# Substitutions in a minibinder for cellulose synthase

The target is cellulose synthase from Acetobacter.

Target sequence: MEPVYCRAGSTLHFSGYPMKVIGMSLFLHELARSFDAQVGSVGRDRFLQDVGRQMAARLGLPPCQTLEMLEMEMNAALALLEWGHVTLAVDTLDKKLVLRHGGLPLVGSMGDPPGWWLVPALAGLYSAWLEQQPDSLSDARMNWSVEKNSEATHVVVLTYGH

Starting binder: SAEKKLAKIFGQMIGTVARAARKGETDKAKVREILSPHMEEMREVAKSPELEPLLKNLAATALLFFETTYSNN

A model of the two together, with the target as the first chain:
Amino acid sequence: MEPVYCRAGSTLHFSGYPMKVIGMSLFLHELARSFDAQVGSVGRDRFLQDVGRQMAARLGLPPCQTLEMLEMEMNAALALLEWGHVTLAVDTLDKKLVLRHGGLPLVGSMGDPPGWWLVPALAGLYSAWLEQQPDSLSDARMNWSVEKNSEATHVVVLTYGH
Amino acid sequence: SAEKKLAKIFGQMIGTVARAARKGETDKAKVREILSPHMEEMREVAKSPELEPLLKNLAATALLFFETTYSNN
């Protein structure tokens, strides 16, 4: 059956493009809307971390020899998820990997700041990806905070280490 | 626990869709076929009396979303 609603002046909803662009974002939006209706923050964050870890299990990364390669592979996978982008750096003073993530979709009113409820899932995803890499740290922890000082772009800063 | 199983299924479904996209798959029917066993697992986990009502509602919402997005209309 051919698509019948590819019309002049409208988005092509049955090509590969609209499904790929909106499918993941729409799913996450509806999931967030359900959480906004029924608040339970601690259990929600643990649940979302587990979701992120399982996403990484299905969408794994190859072994990477450098931070530049790891950053590139993470960004390729994030683009498929439509979850934004990351830059990696090493904090040599604290011996931690710093992940600066921009462009995470903001959905609903949950989280701190409001709408940032997906950050625990991002933390789970990154944790599992890092555990896949050679020389992964045992007992390392992922922590995060949101920087509010950029103009229209907020950045999630995640740190991974002891 | 039922909560951990549900989180596993959610992550698997999201990751599977992304992996199919990485491989260039555009056929909704094929994606639905790959997702179908996970959707069945989700239906079974959603019946668990141990699962909180919030998580049962999320499972129902996710099933509706995937059914709608990958249906054969």

Every structure and effect on binding described here is computed rather than measured.

## Step 1: A to E at position 7, R to I at position 22

Q: What follows from these substitutions in the binder's first helix?

A: Predicted affinity decreases, so the starting design remains the baseline. Binder A7 lies against target F47 and D50, while R22 touches target L59 and L80 and hydrogen-bonds to the G60 backbone. Glutamate may repel D50 and isoleucine cannot make that bond, but the variant's placement is uncertain.

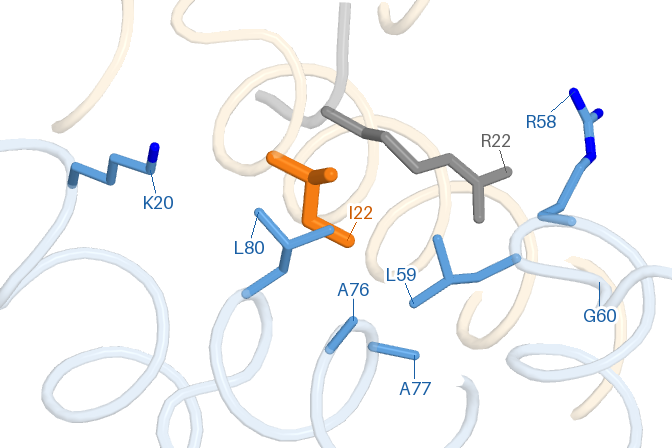
R (gray) to I (orange) at position 22, overlaid on the baseline pose beside target L59, G60 and L80 (blue). Throughout, dashed lines are the polar contacts of just the one model drawn; the text goes by what most predictions agree on, which may be fewer bonds.

## Step 2: R to K at position 22, L to A at position 55

Q: How does a pair that preserves charge fare?

A: It ranks lower and has no reliable pose. Lysine may not reproduce arginine's bond to target G60, though binder L55, without steady target contact, could matter for folding.

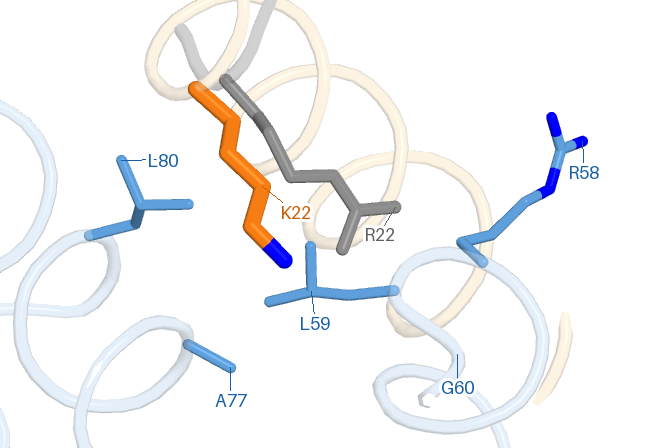
R to K at position 22, overlaid on the baseline pose near target L59, G60 and L80.

## Step 3: V to L at position 17, Y to A at position 70

Q: What if one side chain grows and another shrinks?

A: This is expected to hurt. Binder V17 touches target M24, and Y70 touches target M19. The new contacts are unresolved, but leucine may crowd one site while alanine vacates the other.

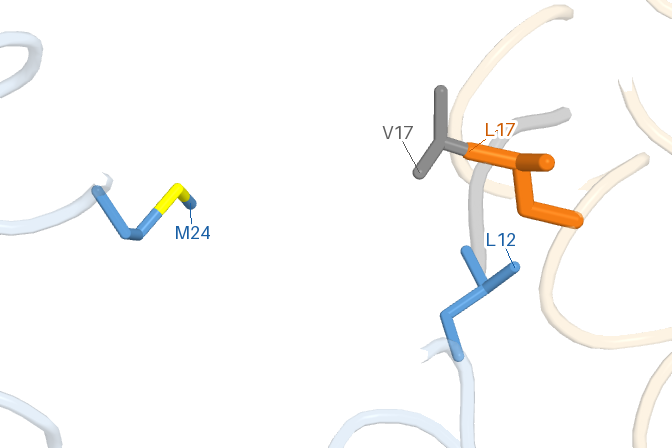
V to L at position 17, with target L12 and M24.

## Step 4: F to L at position 65, N to I at position 73

Q: What do these substitutions near the binder's C-terminus do?

A: The predicted effect is negative, with no dependable pose. Leucine may replace binder F65 poorly against target L26 and F27. The binder's loop residue N73 has no steady contact to lose.

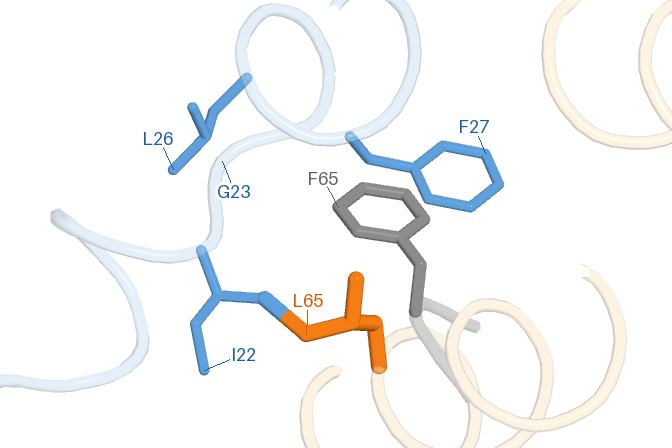
F to L at position 65, with target L26 and F27.

## Step 5: I to W at position 14, L to F at position 55

Q: How are larger, aromatic side chains received?

A: The variant ranks lower and cannot be placed confidently. Binder I14 sits among target M24, F27 and M55, where tryptophan may be too bulky. Phenylalanine's share is unknown.

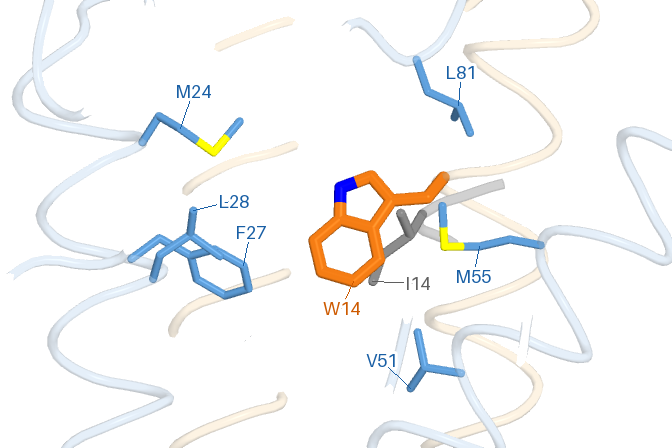
I to W at position 14, with target M24, F27 and M55.

## Step 6: Q to Y at position 12, F to N at position 66

Q: What if helix 1 gains a ring and helix 3 loses one?

A: Predicted affinity decreases, and the pose is uncertain. Binder Q12 rests on target R58, and F66 on target F27. Polar asparagine may suit that greasy ring poorly, though either substitution could be responsible.

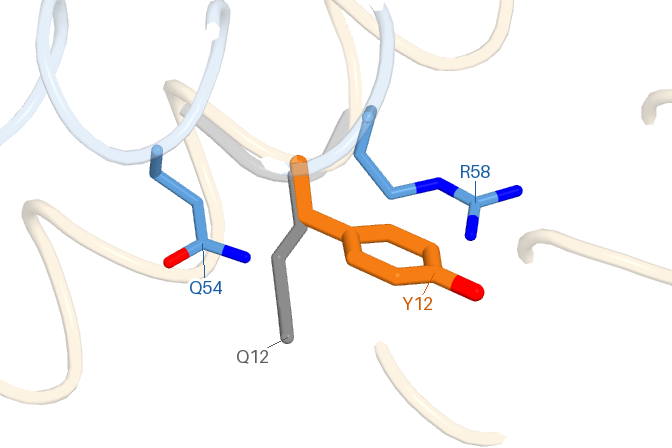
Q to Y at position 12, with target Q54 and R58.

## Step 7: H to R at position 38, L to Y at position 54

Q: How does this pair in helices 2 and 3 fare?

A: It ranks higher and becomes the baseline. Binder Y54 keeps leucine's contacts with target F35 and Q38, and binder E3 now reaches target F47. Binder R38 trades histidine's hydrogen bond to target R58 for an encounter between like charges, so tyrosine seems the likelier contributor, though it is not isolated.

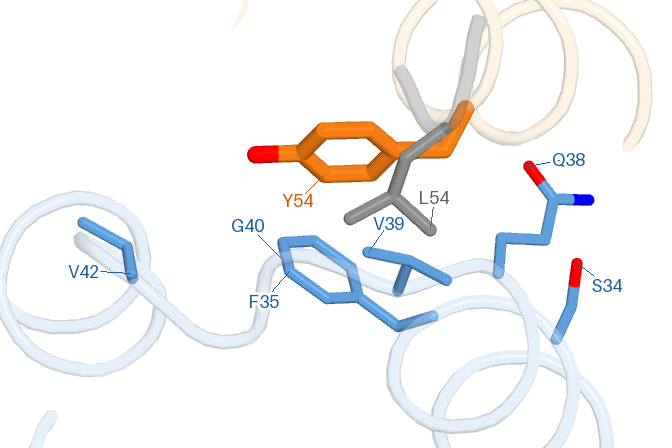
L to Y at position 54, with target F35 and Q38.

## Step 8: L to A at position 6, A to V at position 7

Q: What happens when bulk moves between neighbors in helix 1?

A: Predicted affinity decreases sharply, and no clear pose emerges. Both original residues touch target F47. Alanine may leave a gap there, while branched valine may crowd the ring or weaken the helix.

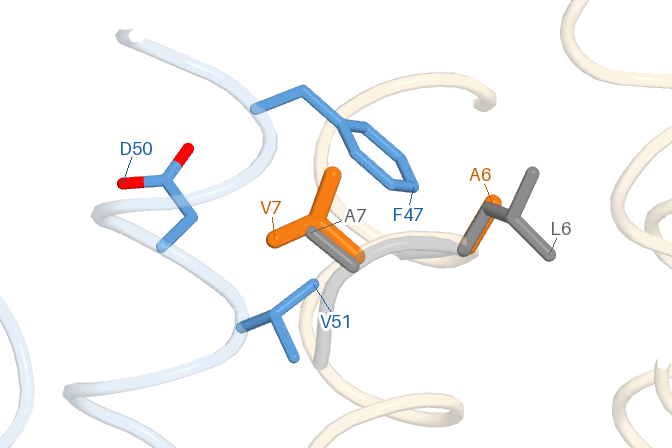
L to A at position 6 and A to V at position 7, overlaid on the baseline pose near target F47, D50 and V51.

## Step 9: L to K at position 64, F to Y at position 65

Q: What comes of making helix 3 more polar?

A: The pair is expected to enhance affinity greatly and is carried forward. The binder's ring at 65 shifts from target G23 and F27 to G23 and M24, while position 64 has no steady contact before or after. These contacts do not explain so large a gain.

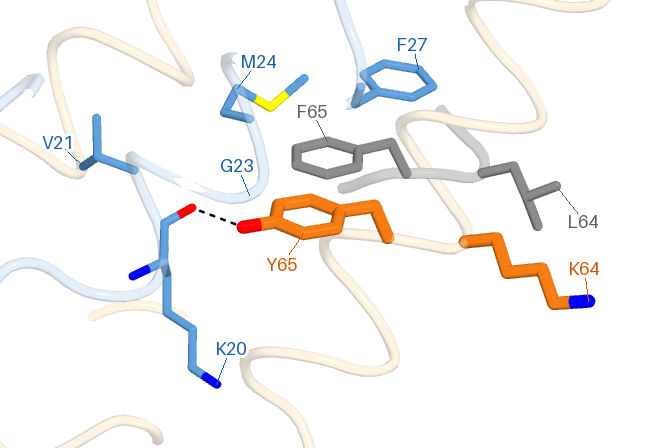
L to K at position 64 and F to Y at position 65, with target G23, M24 and F27.

## Step 10: L to T at position 55, Y to Q at position 65

Q: What about smaller polar residues in the same helix?

A: The variant ranks far lower. Binder L55, now against target F47, gives way to a threonine hydrogen-bonded to target S34, and Q65 touches target F27 instead of G23 and M24. The pose shifts: binder E3 and L6 leave F47, and K4 loses its salt bridge to target D50. The new bond apparently cannot compensate.

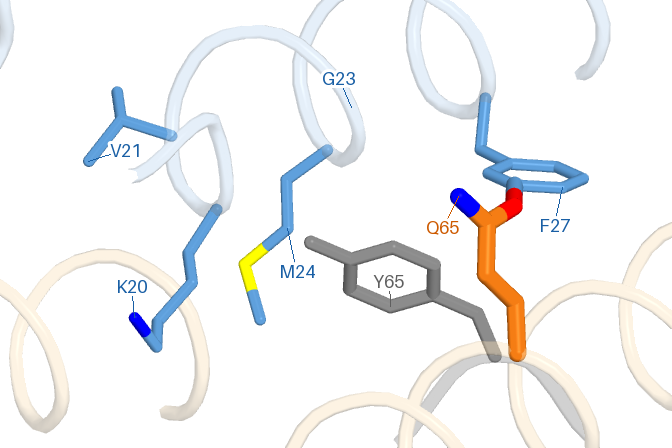
Y to Q at position 65, with target G23, M24 and F27.

## Step 11: A to V at position 18, R to L at position 38

Q: How do more hydrophobic residues in helices 1 and 2 fare?

A: The predicted effect is positive, and both join the baseline. Binder V18 extends alanine's contact with target L59 to L80 and L81, plausibly filling a nonpolar hollow. Binder L38 only grazes target R58 but removes a likely repulsion. Elsewhere, binder Q12 gains a hydrogen bond to target Q54.

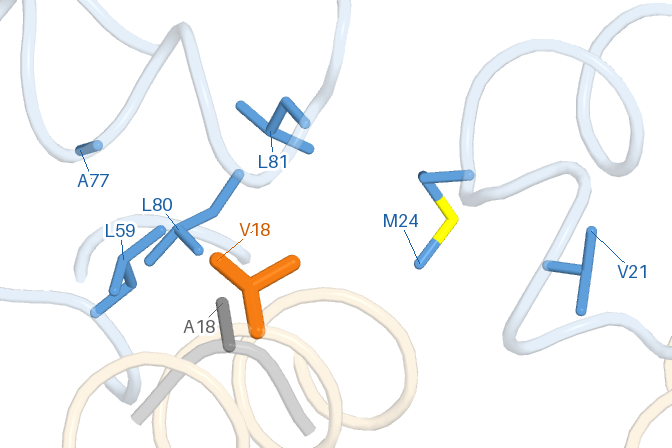
A to V at position 18, with target L59, L80 and L81.

## Step 12: E to K at position 3, N to L at position 57

Q: What does a charge reversal do alongside an added leucine?

A: It is expected to hurt considerably. Binder K3 still touches target F47, L57 meets target S34 more fully than asparagine does, and A7 loses contact with target V51. These small differences leave the drop largely unexplained.

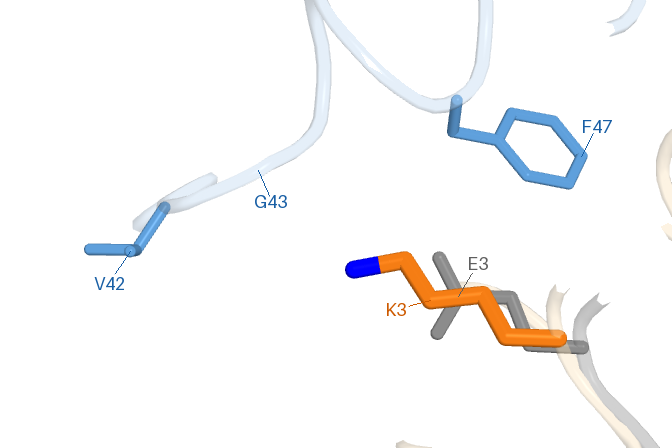
E to K at position 3, with target G43 and F47.

## Step 13: G to S at position 11, Y to L at position 54

Q: What if serine replaces glycine as leucine returns?

A: Predicted affinity decreases steeply, with no trustworthy pose. Binder G11 brushes target V51, Q54 and M55, perhaps leaving no room for a side chain. Leucine may also cover less than Y54, which now spans target F35, Q38 and R44.

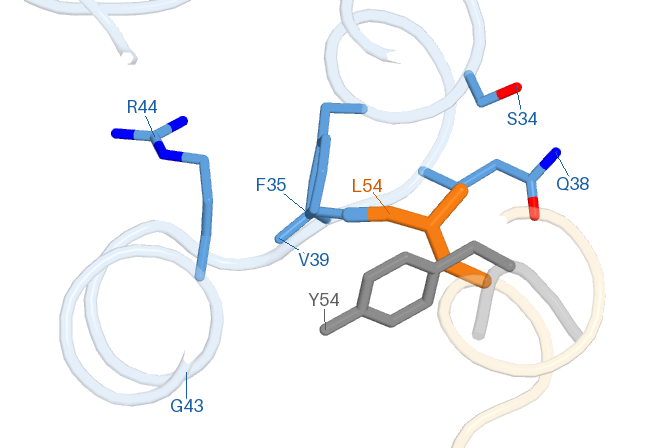
Y to L at position 54, with target F35, Q38 and R44.

## Step 14: R to F at position 22, L to S at position 55

Q: How do a ring and a small polar residue compare here?

A: They rank far lower, and the binder's placement is unclear. Phenylalanine cannot supply arginine's hydrogen bond to target G60, and serine probably sacrifices leucine's contact with target F47.

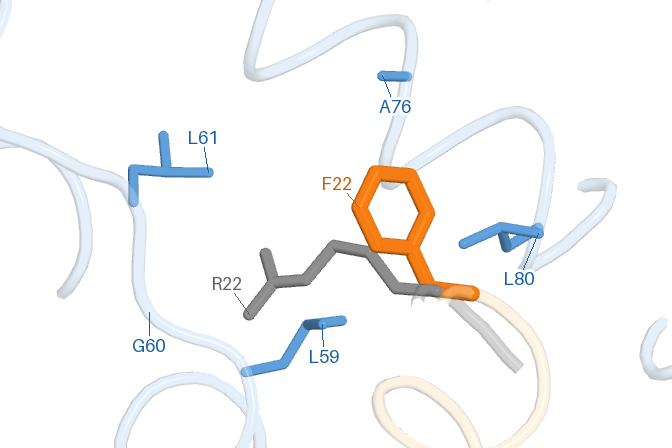
R to F at position 22, overlaid on the baseline pose near target L59, G60 and L80.

## Step 15: Y to L at position 54, Y to F at position 65

Q: What happens when both positions regain their starting residues?

A: This is expected to reduce affinity greatly. Binder L54 keeps target F35 and Q38 but loses R44, while F65 keeps the current contact with target F27 and adds G23. At least one tyrosine therefore appears important, perhaps for its reach or its hydroxyl.

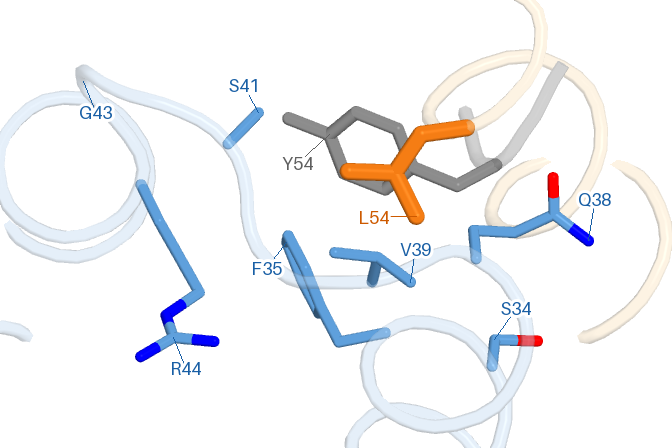
Y to L at position 54, beside target F35, Q38 and R44.

## Step 16: T to W at position 16, F to V at position 66

Q: What follows from more bulk in helix 1 and less in helix 3?

A: The predicted effect is strongly negative. Binder W16 leans on target R58 without threonine's hydrogen bond, and binder R22 loses its bond to target G60. Position 66 only skims target F27 either way, so the lost bonds seem the likelier cause.

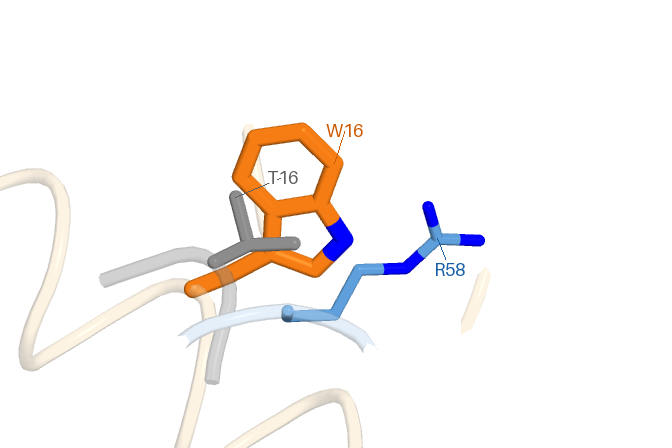
T to W at position 16, with target R58.

## What the target wants from a binder

The best design, from step 11, ranks far higher than the start: SAEKKLAKIFGQMIGTVVRAARKGETDKAKVREILSPLMEEMREVAKSPELEPYLKNLAATALKYFETTYSNN

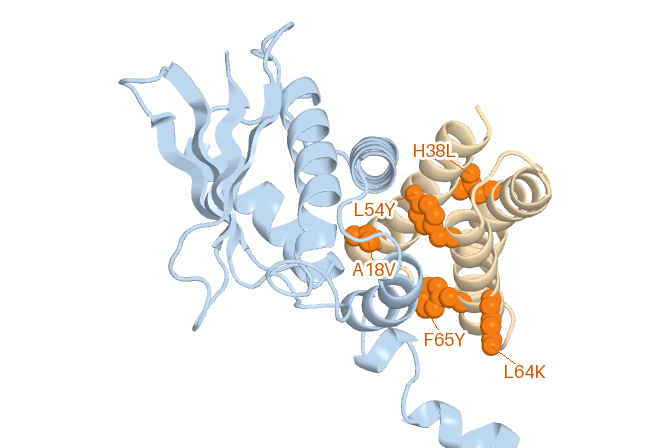
The final complex, with the target pale blue, the binder pale orange and side chains that differ from the start as orange spheres.

The predictions favor a largely nonpolar face on binder helices 1 and 3. Binder L6, A7, L55 and L58 surround target F47, binder F10 and I14 cover target F27, L31, V51 and M55, and binder V18 meets target L59, L80 and L81. Tyrosines at 54 and 65 are favored as a pair.

Polar contacts complete the modelled interface: binder K4 pairs with target D50, binder Q12 and T16 hydrogen-bond to target R58, and binder R22 reaches the target's G60 backbone. The best design also has uncharged L38 near target R58, and lysine at 64.

The predictions disfavor added bulk at binder positions 7, 11 and 14, small residues at 55, and replacing the hydrogen-bonding side chains at 16 and 22. Because the substitutions come in pairs, each single-position preference remains an inference.